Biochemist: The target is a Variovorax sp. protein containing a virulence factor membrane-bound polymerase C-terminal domain.

Target sequence: MLLFQNTVRFAELTTTELTPQNAAYINALAKDMLHFSPEPRVVSQLLDSAVLLGRTDEVAFYSARYKAAFPQAYAQWLKSEKLPRQSLGPLQ

Starting nanobody, numbered sequentially: QVQLVESGGGLVQAGGSLRLSCAVSGRTLSKYVIGWFRQAPGKEREFVAGIRWSDGKTYVADSAKGRFTISRDNAKNSVYLQMDSLKPEDTALYYCAAVEASPRLKEFLEDAYDYWGQGTQVTVSS

Modelled complex:
């Protein structure tokens, strides 16, 4: 039952396009999913939503850990051109 | 190439104010986001405030909202950080940094910025 729920939540997290309206939901879902699937796609969604929400403390905390745990994925995320077509961050 | 020089740091009592300046030399500031970062002893460097030169849009980190204001002076090619209601926890080495604006810019991350100044020390006594 928990494994099935986590599979559905992971699919939702990885297939849902991030928007200003869903950013808080996606951020919370990503944080929750870190306990079950601590992998780059989860951390990237957490960070992208945190940037959109302007949560600079969260960005600092999770980006440092992303860089330490998954340095190559972090570098790719930092330079990624696969984000949504519209700028999401406050200064983007 | 872009060069950045910070100034205006110093010692100030808690509750006081300081204005930091970042003089930017180089071509075409209109393409750039200028950010202020700070590093307290034993801590990682963190975002404080940023400004997009082309339209003057600003953003201030949660820890500084309501107390710090970022602005620019086109004539002097300078960015300013006005710091009011200073607290001891604001004690840090303050850096300005620059990067070309882009749709996917991770503007809160130091790793996103290409050009850095040497820093100016701010010390807030209790």
């Amino acid at each position: 039952m928990l494994l099935f729920q986590n599979t559905v939540r992971f699919a939702e997290l990885t297939t849902t396009e991030l928007t200003p309206q869903n950013a808080a939901y996606i951020n919370a879902l990503a944080k929750d999913m870190l306990h079950f699937s601590p992998e780059p796609r989860v951390v990237s969604q957490l960070l992208d939503s945190a940037v959109l929400l302007g949560r600079t403390d969260e960005v600092a905390f999770y980006s440092a850990r992303y860089k330490a745990a998954f340095p190559q994925a972090y570098a790719q995320w930092l330079k990624s051109e696969k984000l949504p077509r519209q700028s999401l961050g406050p200064l983007q | 190439q872009v060069q950045l020089v910070e100034s205006g740091g110093g010692l100030v009592q808690a509750g006081g104010s300081l204005r930091l300046s970042c003089a930017v030399s180089g071509r075409t500031l209109s393409k750039y986001v200028i950010g202020w970062f700070r590093q307290a002893p034993g801590k990682e460097r963190e975002f404080v405030a940023g400004i997009r030169w082309s339209d003057g849009k600003t953003y201030v980190a949660d820890s500084a909202k309501g107390r710090f204001t970022i602005s620019r002076d086109n004539a002097k090619n300078s960015v300013y950080l006005q710091m009011d209601s200073l607290k001891p926890e604001d004690t840090a080495l303050y850096y300005c940094a620059a990067v070309e604006a882009s749709p996917r810019l991770k503007e809160f991350l130091e790793d996103a910025y290409d050009y850095w100044g040497q820093g100016t020390q701010v010390t807030v006594s209790s």

Structural biologist: All structures and binding effects here are computed, not measured.

Biochemist: The nanobody's Asp111, in CDR3, forms a salt bridge with target Lys67 and hydrogen-bonds to Tyr74. What does p.Asp111Trp do?

Structural biologist: It is predicted to be strongly deleterious. No reliable binding pose emerges, perhaps because a bulky indole suits this polar spot poorly.

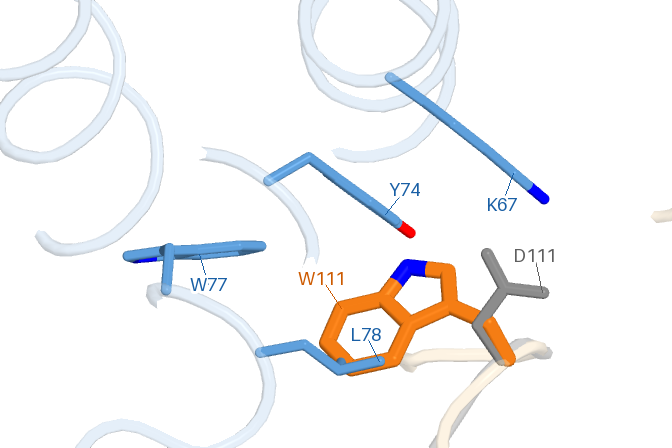
Substitution p.Asp111Trp overlaid on the earlier pose, with the old side chain gray, the new orange, and target Lys67, Tyr74, Trp77 and Leu78 blue. Throughout, dashed lines are the polar contacts of just the one model drawn; the discussion ignores those that don't recur across predictions.

Biochemist: What about p.Thr58Leu, p.Phe108Leu and p.Asp111Phe together? Thr58 in CDR2 has no steady partner, while Phe108 in CDR3 rests on target Val51, Gly54, Thr56 and Val59.

Structural biologist: The predicted effect is strongly negative. The nanobody again cannot be placed reliably; another aromatic at 111 may contribute, but the substitutions aren't separated.

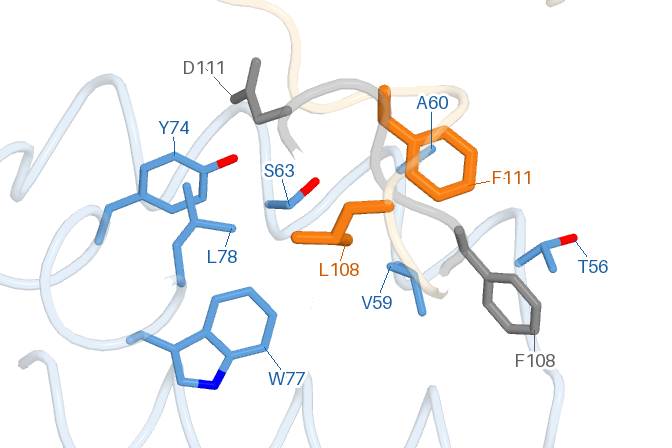
Substitutions p.Phe108Leu and p.Asp111Phe with target Thr56, Val59 and Tyr74.

Biochemist: And p.Phe108Trp with p.Val33Met, at a CDR1 position lacking steady contacts?

Structural biologist: That pair is predicted to destabilize the complex. Tryptophan keeps phenylalanine's partners and Met33 gains none, but the pose shifts and framework Phe47 leaves target Thr56. The larger ring may fit less comfortably.

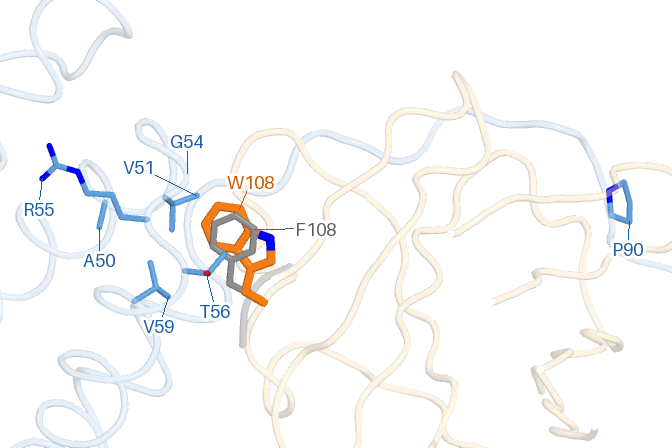
Substitution p.Phe108Trp with target Val51, Gly54, Thr56 and Val59.

Biochemist: Consider p.Lys57Leu, p.Pro103Asn and p.Glu107Met. Lys57 in CDR2 is unengaged; in CDR3, Pro103 grazes target Gln92 and Glu107 grazes Val51.

Structural biologist: This variant is predicted to be neutral. Asn103 hydrogen-bonds to the target's Glu81 backbone, apparently without net benefit, and neither hydrophobic replacement finds a partner.

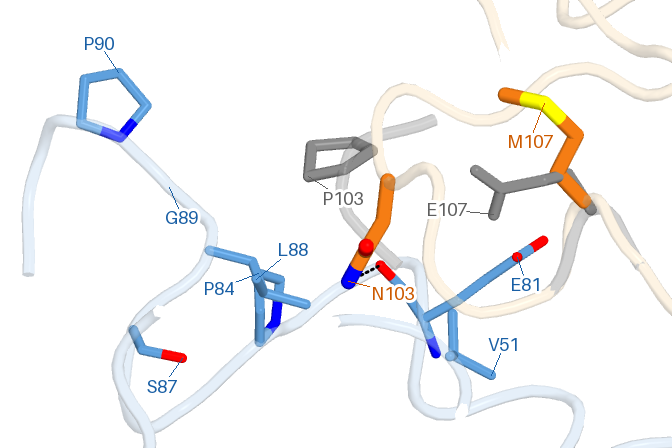
Substitutions p.Pro103Asn and p.Glu107Met with target Val51, Glu81 and Pro90.

Biochemist: Leu109 in CDR3 lies against target Val59 and Trp77. How does p.Leu109Phe fare alongside p.Pro103Lys and p.Glu107Thr?

Structural biologist: The predicted effect is negative. Phe109 additionally reaches target Leu47, Val51, Ser63 and Leu78, Lys103 meets Glu81, and Thr107 brushes Leu91. However, the pose shifts and the nanobody's Phe47 and Arg104 lose packing, which may outweigh those gains.

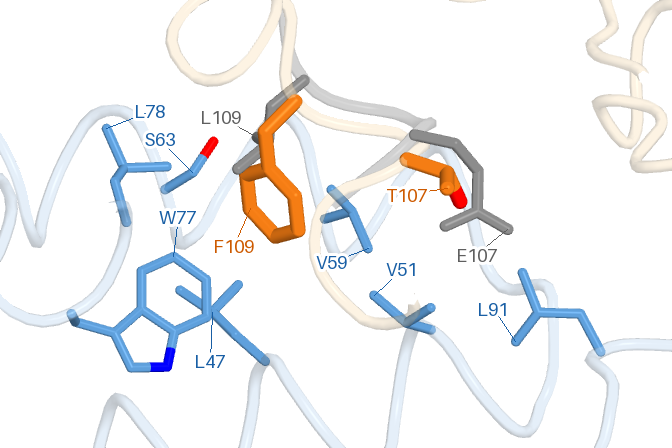
Substitutions p.Leu109Phe and p.Glu107Thr with target Val59, Trp77 and Leu91.

Biochemist: What if p.Asp111Leu replaces the partner of target Lys67 and Tyr74?

Structural biologist: It is predicted to destabilize the complex greatly. There is no dependable pose, suggesting that hydrophobic replacements are troublesome here even without a ring.

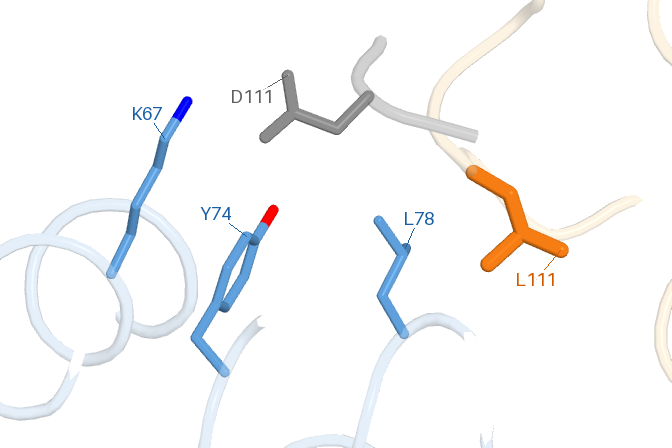
Substitution p.Asp111Leu overlaid on the earlier pose, with target Lys67, Tyr74 and Leu78.

Biochemist: And p.Pro103Arg with p.Ala112Leu? These CDR3 residues only skim target Gln92 and Leu78, respectively.

Structural biologist: Together they are predicted to be neutral. Leu112 settles against target Leu78, while Arg103 hardly reaches Glu81 and Leu83. The shifted pose separates the nanobody's Phe108 from target Val51, so gains and losses may cancel.

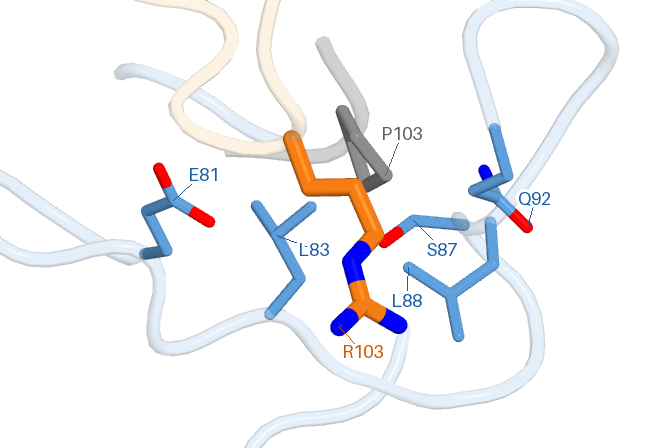
Substitution p.Pro103Arg with target Glu81, Leu83 and Gln92.

Biochemist: What does p.Leu109Ile do, beside target Val59 and Trp77?

Structural biologist: It is predicted to be beneficial, and this variant becomes the incumbent, the design carried forward. Ile109 keeps both partners and adds target Ser63, while the nanobody's Val33 gains Leu91. Branching nearer the backbone may fit these helices better.

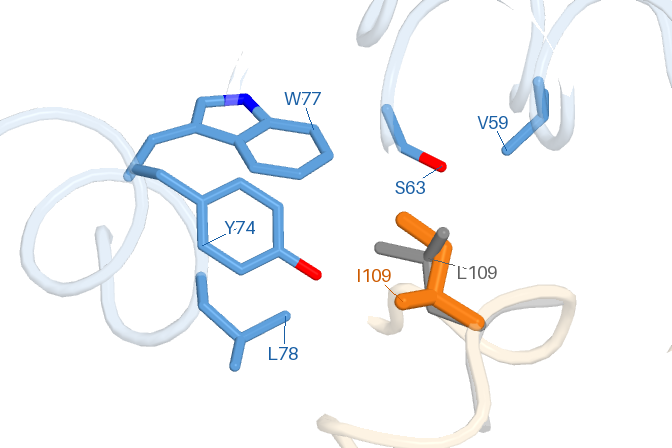
Substitution p.Leu109Ile with target Val59, Ser63 and Trp77.

Biochemist: In this incumbent, Phe108 touches target Val51, Gly54, Thr56, Val59 and Pro90. What about p.Phe108Leu alone?

Structural biologist: The predicted effect is negative. Leucine retains only Thr56 and Val59, probably covering too little of the patch.

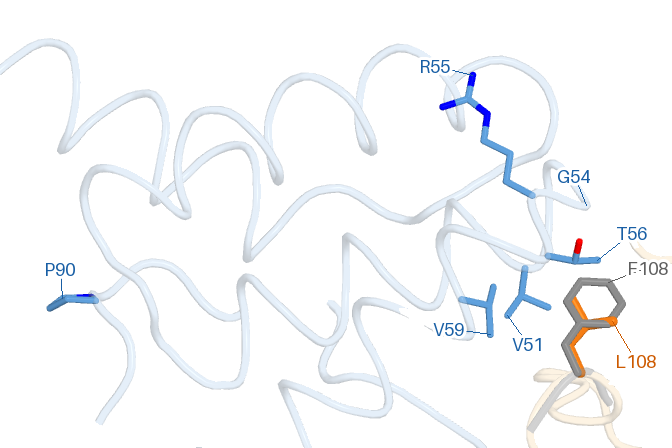
Substitution p.Phe108Leu with target Val51, Thr56, Val59 and Pro90.

Biochemist: Gly50 in CDR2 grazes target Leu91, and Ser102 in CDR3 grazes Gln92. What follows from p.Gly50Arg plus p.Ser102Asp?

Structural biologist: They are predicted to be strongly deleterious. Arg50 finds no steady partner, Asp102 sits near target Glu81, and contacts with Pro90 and Leu91 are lost. Repulsion between the carboxylates could contribute.

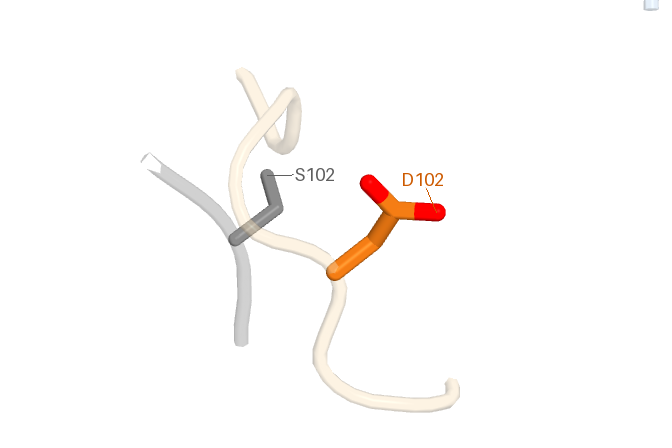
Substitution p.Ser102Asp, with no target residue close enough to draw.

Biochemist: Tyr59 in CDR2 hydrogen-bonds to the target's Gly54 backbone and leans on Pro90 and Leu91. How about p.Tyr59Trp?

Structural biologist: The prediction is neutral. Trp59 disengages, but in the shifted pose framework Asp62 bonds to the target's Asp57 backbone, possibly compensating.

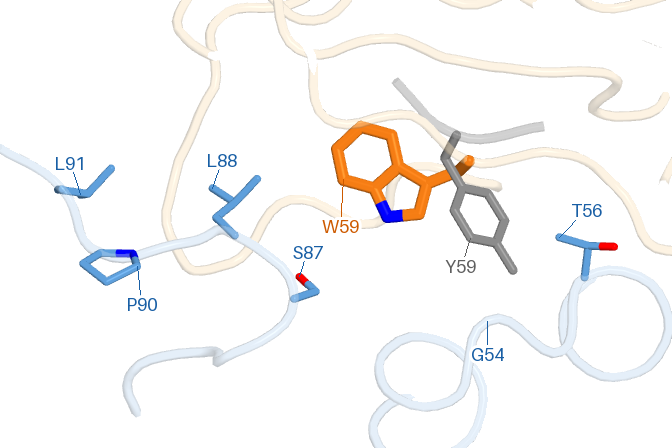
Substitution p.Tyr59Trp with target Gly54, Pro90 and Leu91.

Biochemist: And p.Gly50Ile, where glycine scarcely reaches target Leu91?

Structural biologist: It is predicted to destabilize the complex. Ile50 contacts Leu91, but the nanobody's Val33 and Tyr59 lose that residue, so added bulk may displace existing packing.

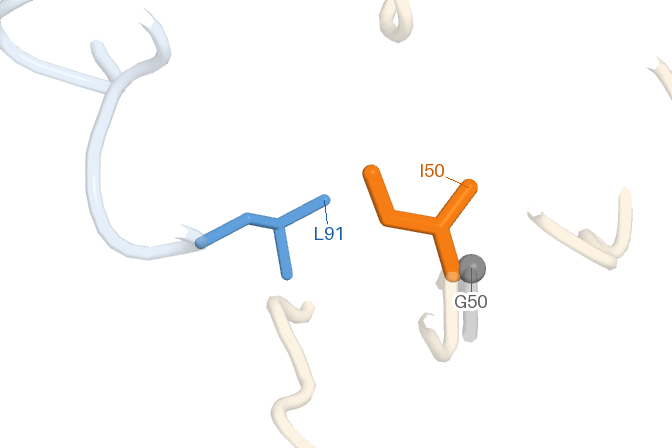
Substitution p.Gly50Ile with target Leu91.

Biochemist: Lys106 in CDR3 forms a salt bridge with target Asp48 and lies along Trp77 and Leu78. What does p.Lys106Tyr do?

Structural biologist: Its predicted effect is strongly negative. Tyrosine keeps only Leu78. Lysine probably suits this site by combining a charged tip with a flexible hydrocarbon stem.

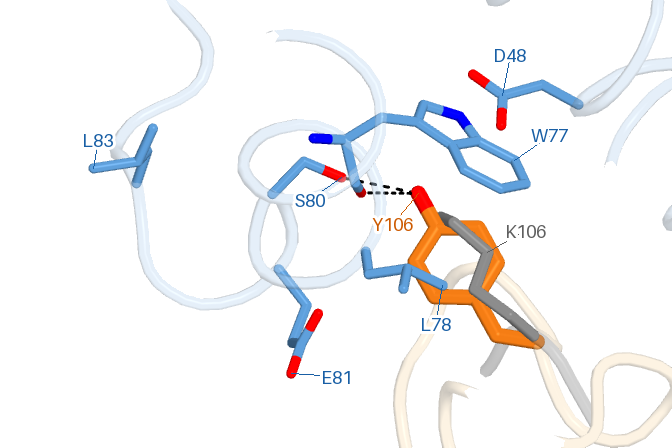
Substitution p.Lys106Tyr with target Asp48, Trp77 and Leu78.

Biochemist: Take p.Lys57Arg, p.Pro103Arg and p.Glu107Gln. The incumbent's Lys57 and Glu107 hydrogen-bond to the target backbone at Pro90 and Leu91, respectively, while Pro103 brushes Leu83, Ser87 and Gln92.

Structural biologist: The combination is predicted to stabilize the complex and becomes the incumbent. In a shifted pose, Arg103 bonds to the target's Leu78 backbone and lies along Lys79, Ser80 and Glu81; Arg57 disengages and Gln107 just grazes Val51. The new loop contacts may help, but Arg103 also appears in an earlier neutral variant and cannot take sole credit.

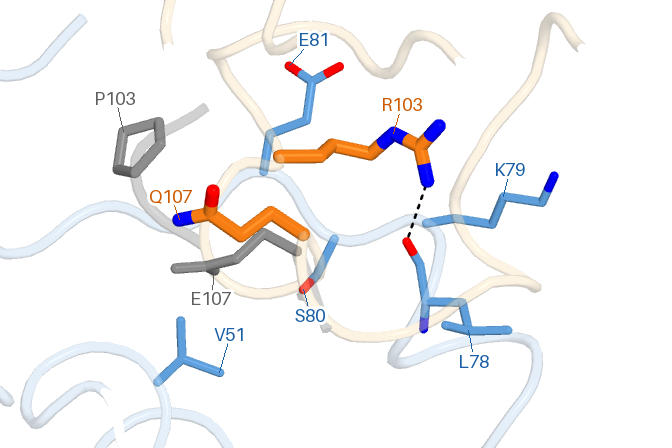
Substitutions p.Pro103Arg and p.Glu107Gln, with the old binder overlaid on the new pose, near target Val51, Leu78 and Glu81.

Biochemist: The nanobody's Asp111 still bonds to target Lys67 and Tyr74, and now touches Leu78. What about p.Asp111Val?

Structural biologist: It is predicted to be strongly deleterious. Even this small hydrophobic residue leaves no trustworthy pose, which argues against bulk as the only problem.

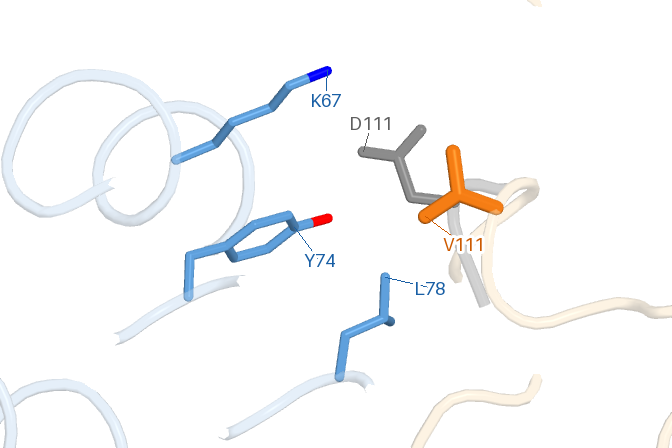
Substitution p.Asp111Val with target Lys67, Tyr74 and Leu78.

Biochemist: And p.Ser54Thr, at a CDR2 position without lasting target contact?

Structural biologist: That is predicted to be neutral. Threonine is equally unengaged, presumably leaving the interface undisturbed.

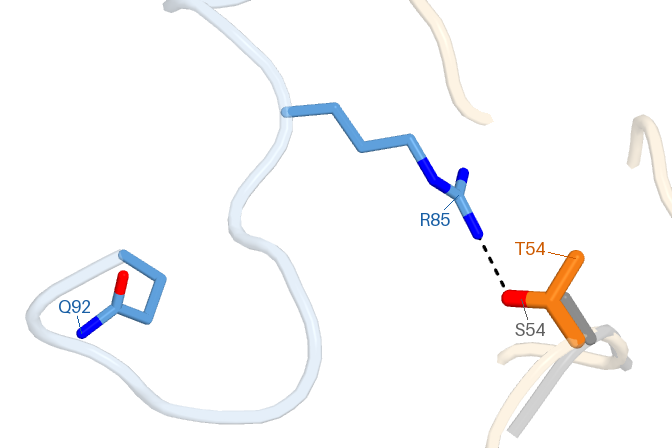
Substitution p.Ser54Thr with target Arg85 and Gln92.

Biochemist: What about p.Ala101Gln with p.Asp111Lys? Ala101 in CDR3 skims target Leu83, and Asp111 engages Lys67, Tyr74 and Leu78.

Structural biologist: The predicted effect is positive, making this variant the incumbent. Gln101 bonds through its backbone to target Lys82, and neighboring Ser102 gains hydrogen bonds to Glu81 and Lys82. Lys111 rests on target Tyr74 and Leu78 despite the nearby positive Lys67, so the salt bridge is dispensable here. Position 111 may need a charged, water-compatible tip of either sign, though neither substitution is isolated.

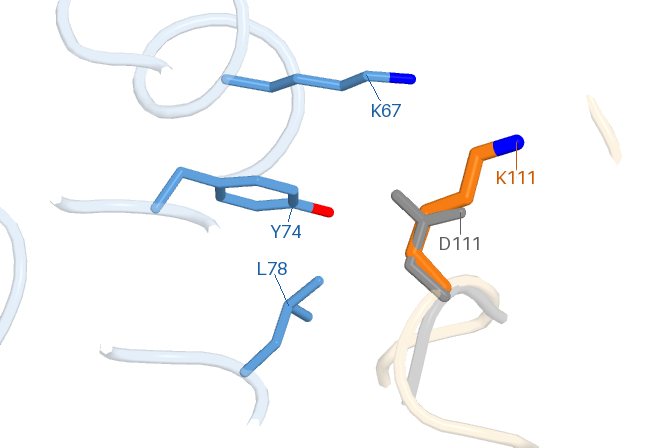
Substitution p.Asp111Lys with target Lys67, Tyr74 and Leu78.

Biochemist: Which design is best overall?

Structural biologist: This incumbent, predicted to be far better than the start. It carries p.Lys57Arg, p.Ala101Gln, p.Pro103Arg, p.Glu107Gln, p.Leu109Ile and p.Asp111Lys.

Final sequence: QVQLVESGGGLVQAGGSLRLSCAVSGRTLSKYVIGWFRQAPGKEREFVAGIRWSDGRTYVADSAKGRFTISRDNAKNSVYLQMDSLKPEDTALYYCAAVEQSRRLKQFIEKAYDYWGQGTQVTVSS

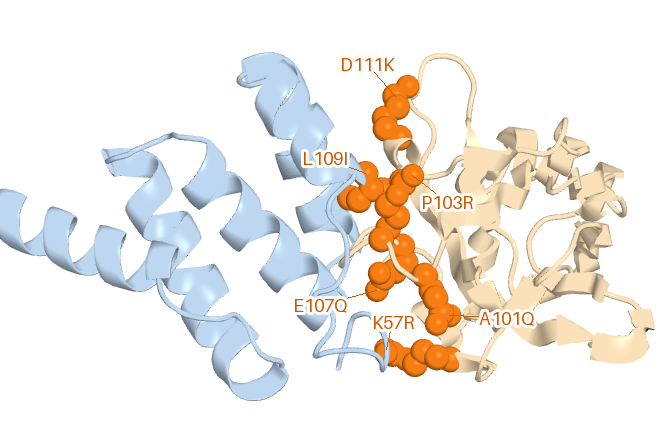
The final complex, with the target pale blue, the nanobody pale orange, and substituted side chains as orange spheres.

Biochemist: What does this target want from a binder?

Structural biologist: The predictions favor an interface carried by CDR3, supported by framework Phe47, Ala61 and Asp62 around target Thr56. Its hydrophobic center calls for a close fit: Leu105 against target Val51 and Leu52, phenylalanine at 108 over Val51 through Val59, and isoleucine at 109 against Trp77.

They also favor polar residues at nanobody positions 101 to 104, bonding to the target's Ser80 to Lys82 loop, with Arg103 and Arg104 forming salt bridges to target Glu81 and Asp48, respectively. Lysine suits position 106, and a charged residue suits 111.

They disfavor hydrophobic residues at 111, tyrosine at 106, leucine at 108 and bulk at 50. Larger rings at 108 or 109 and an acid at 102 also look unfavorable, although that evidence comes only from combined substitutions.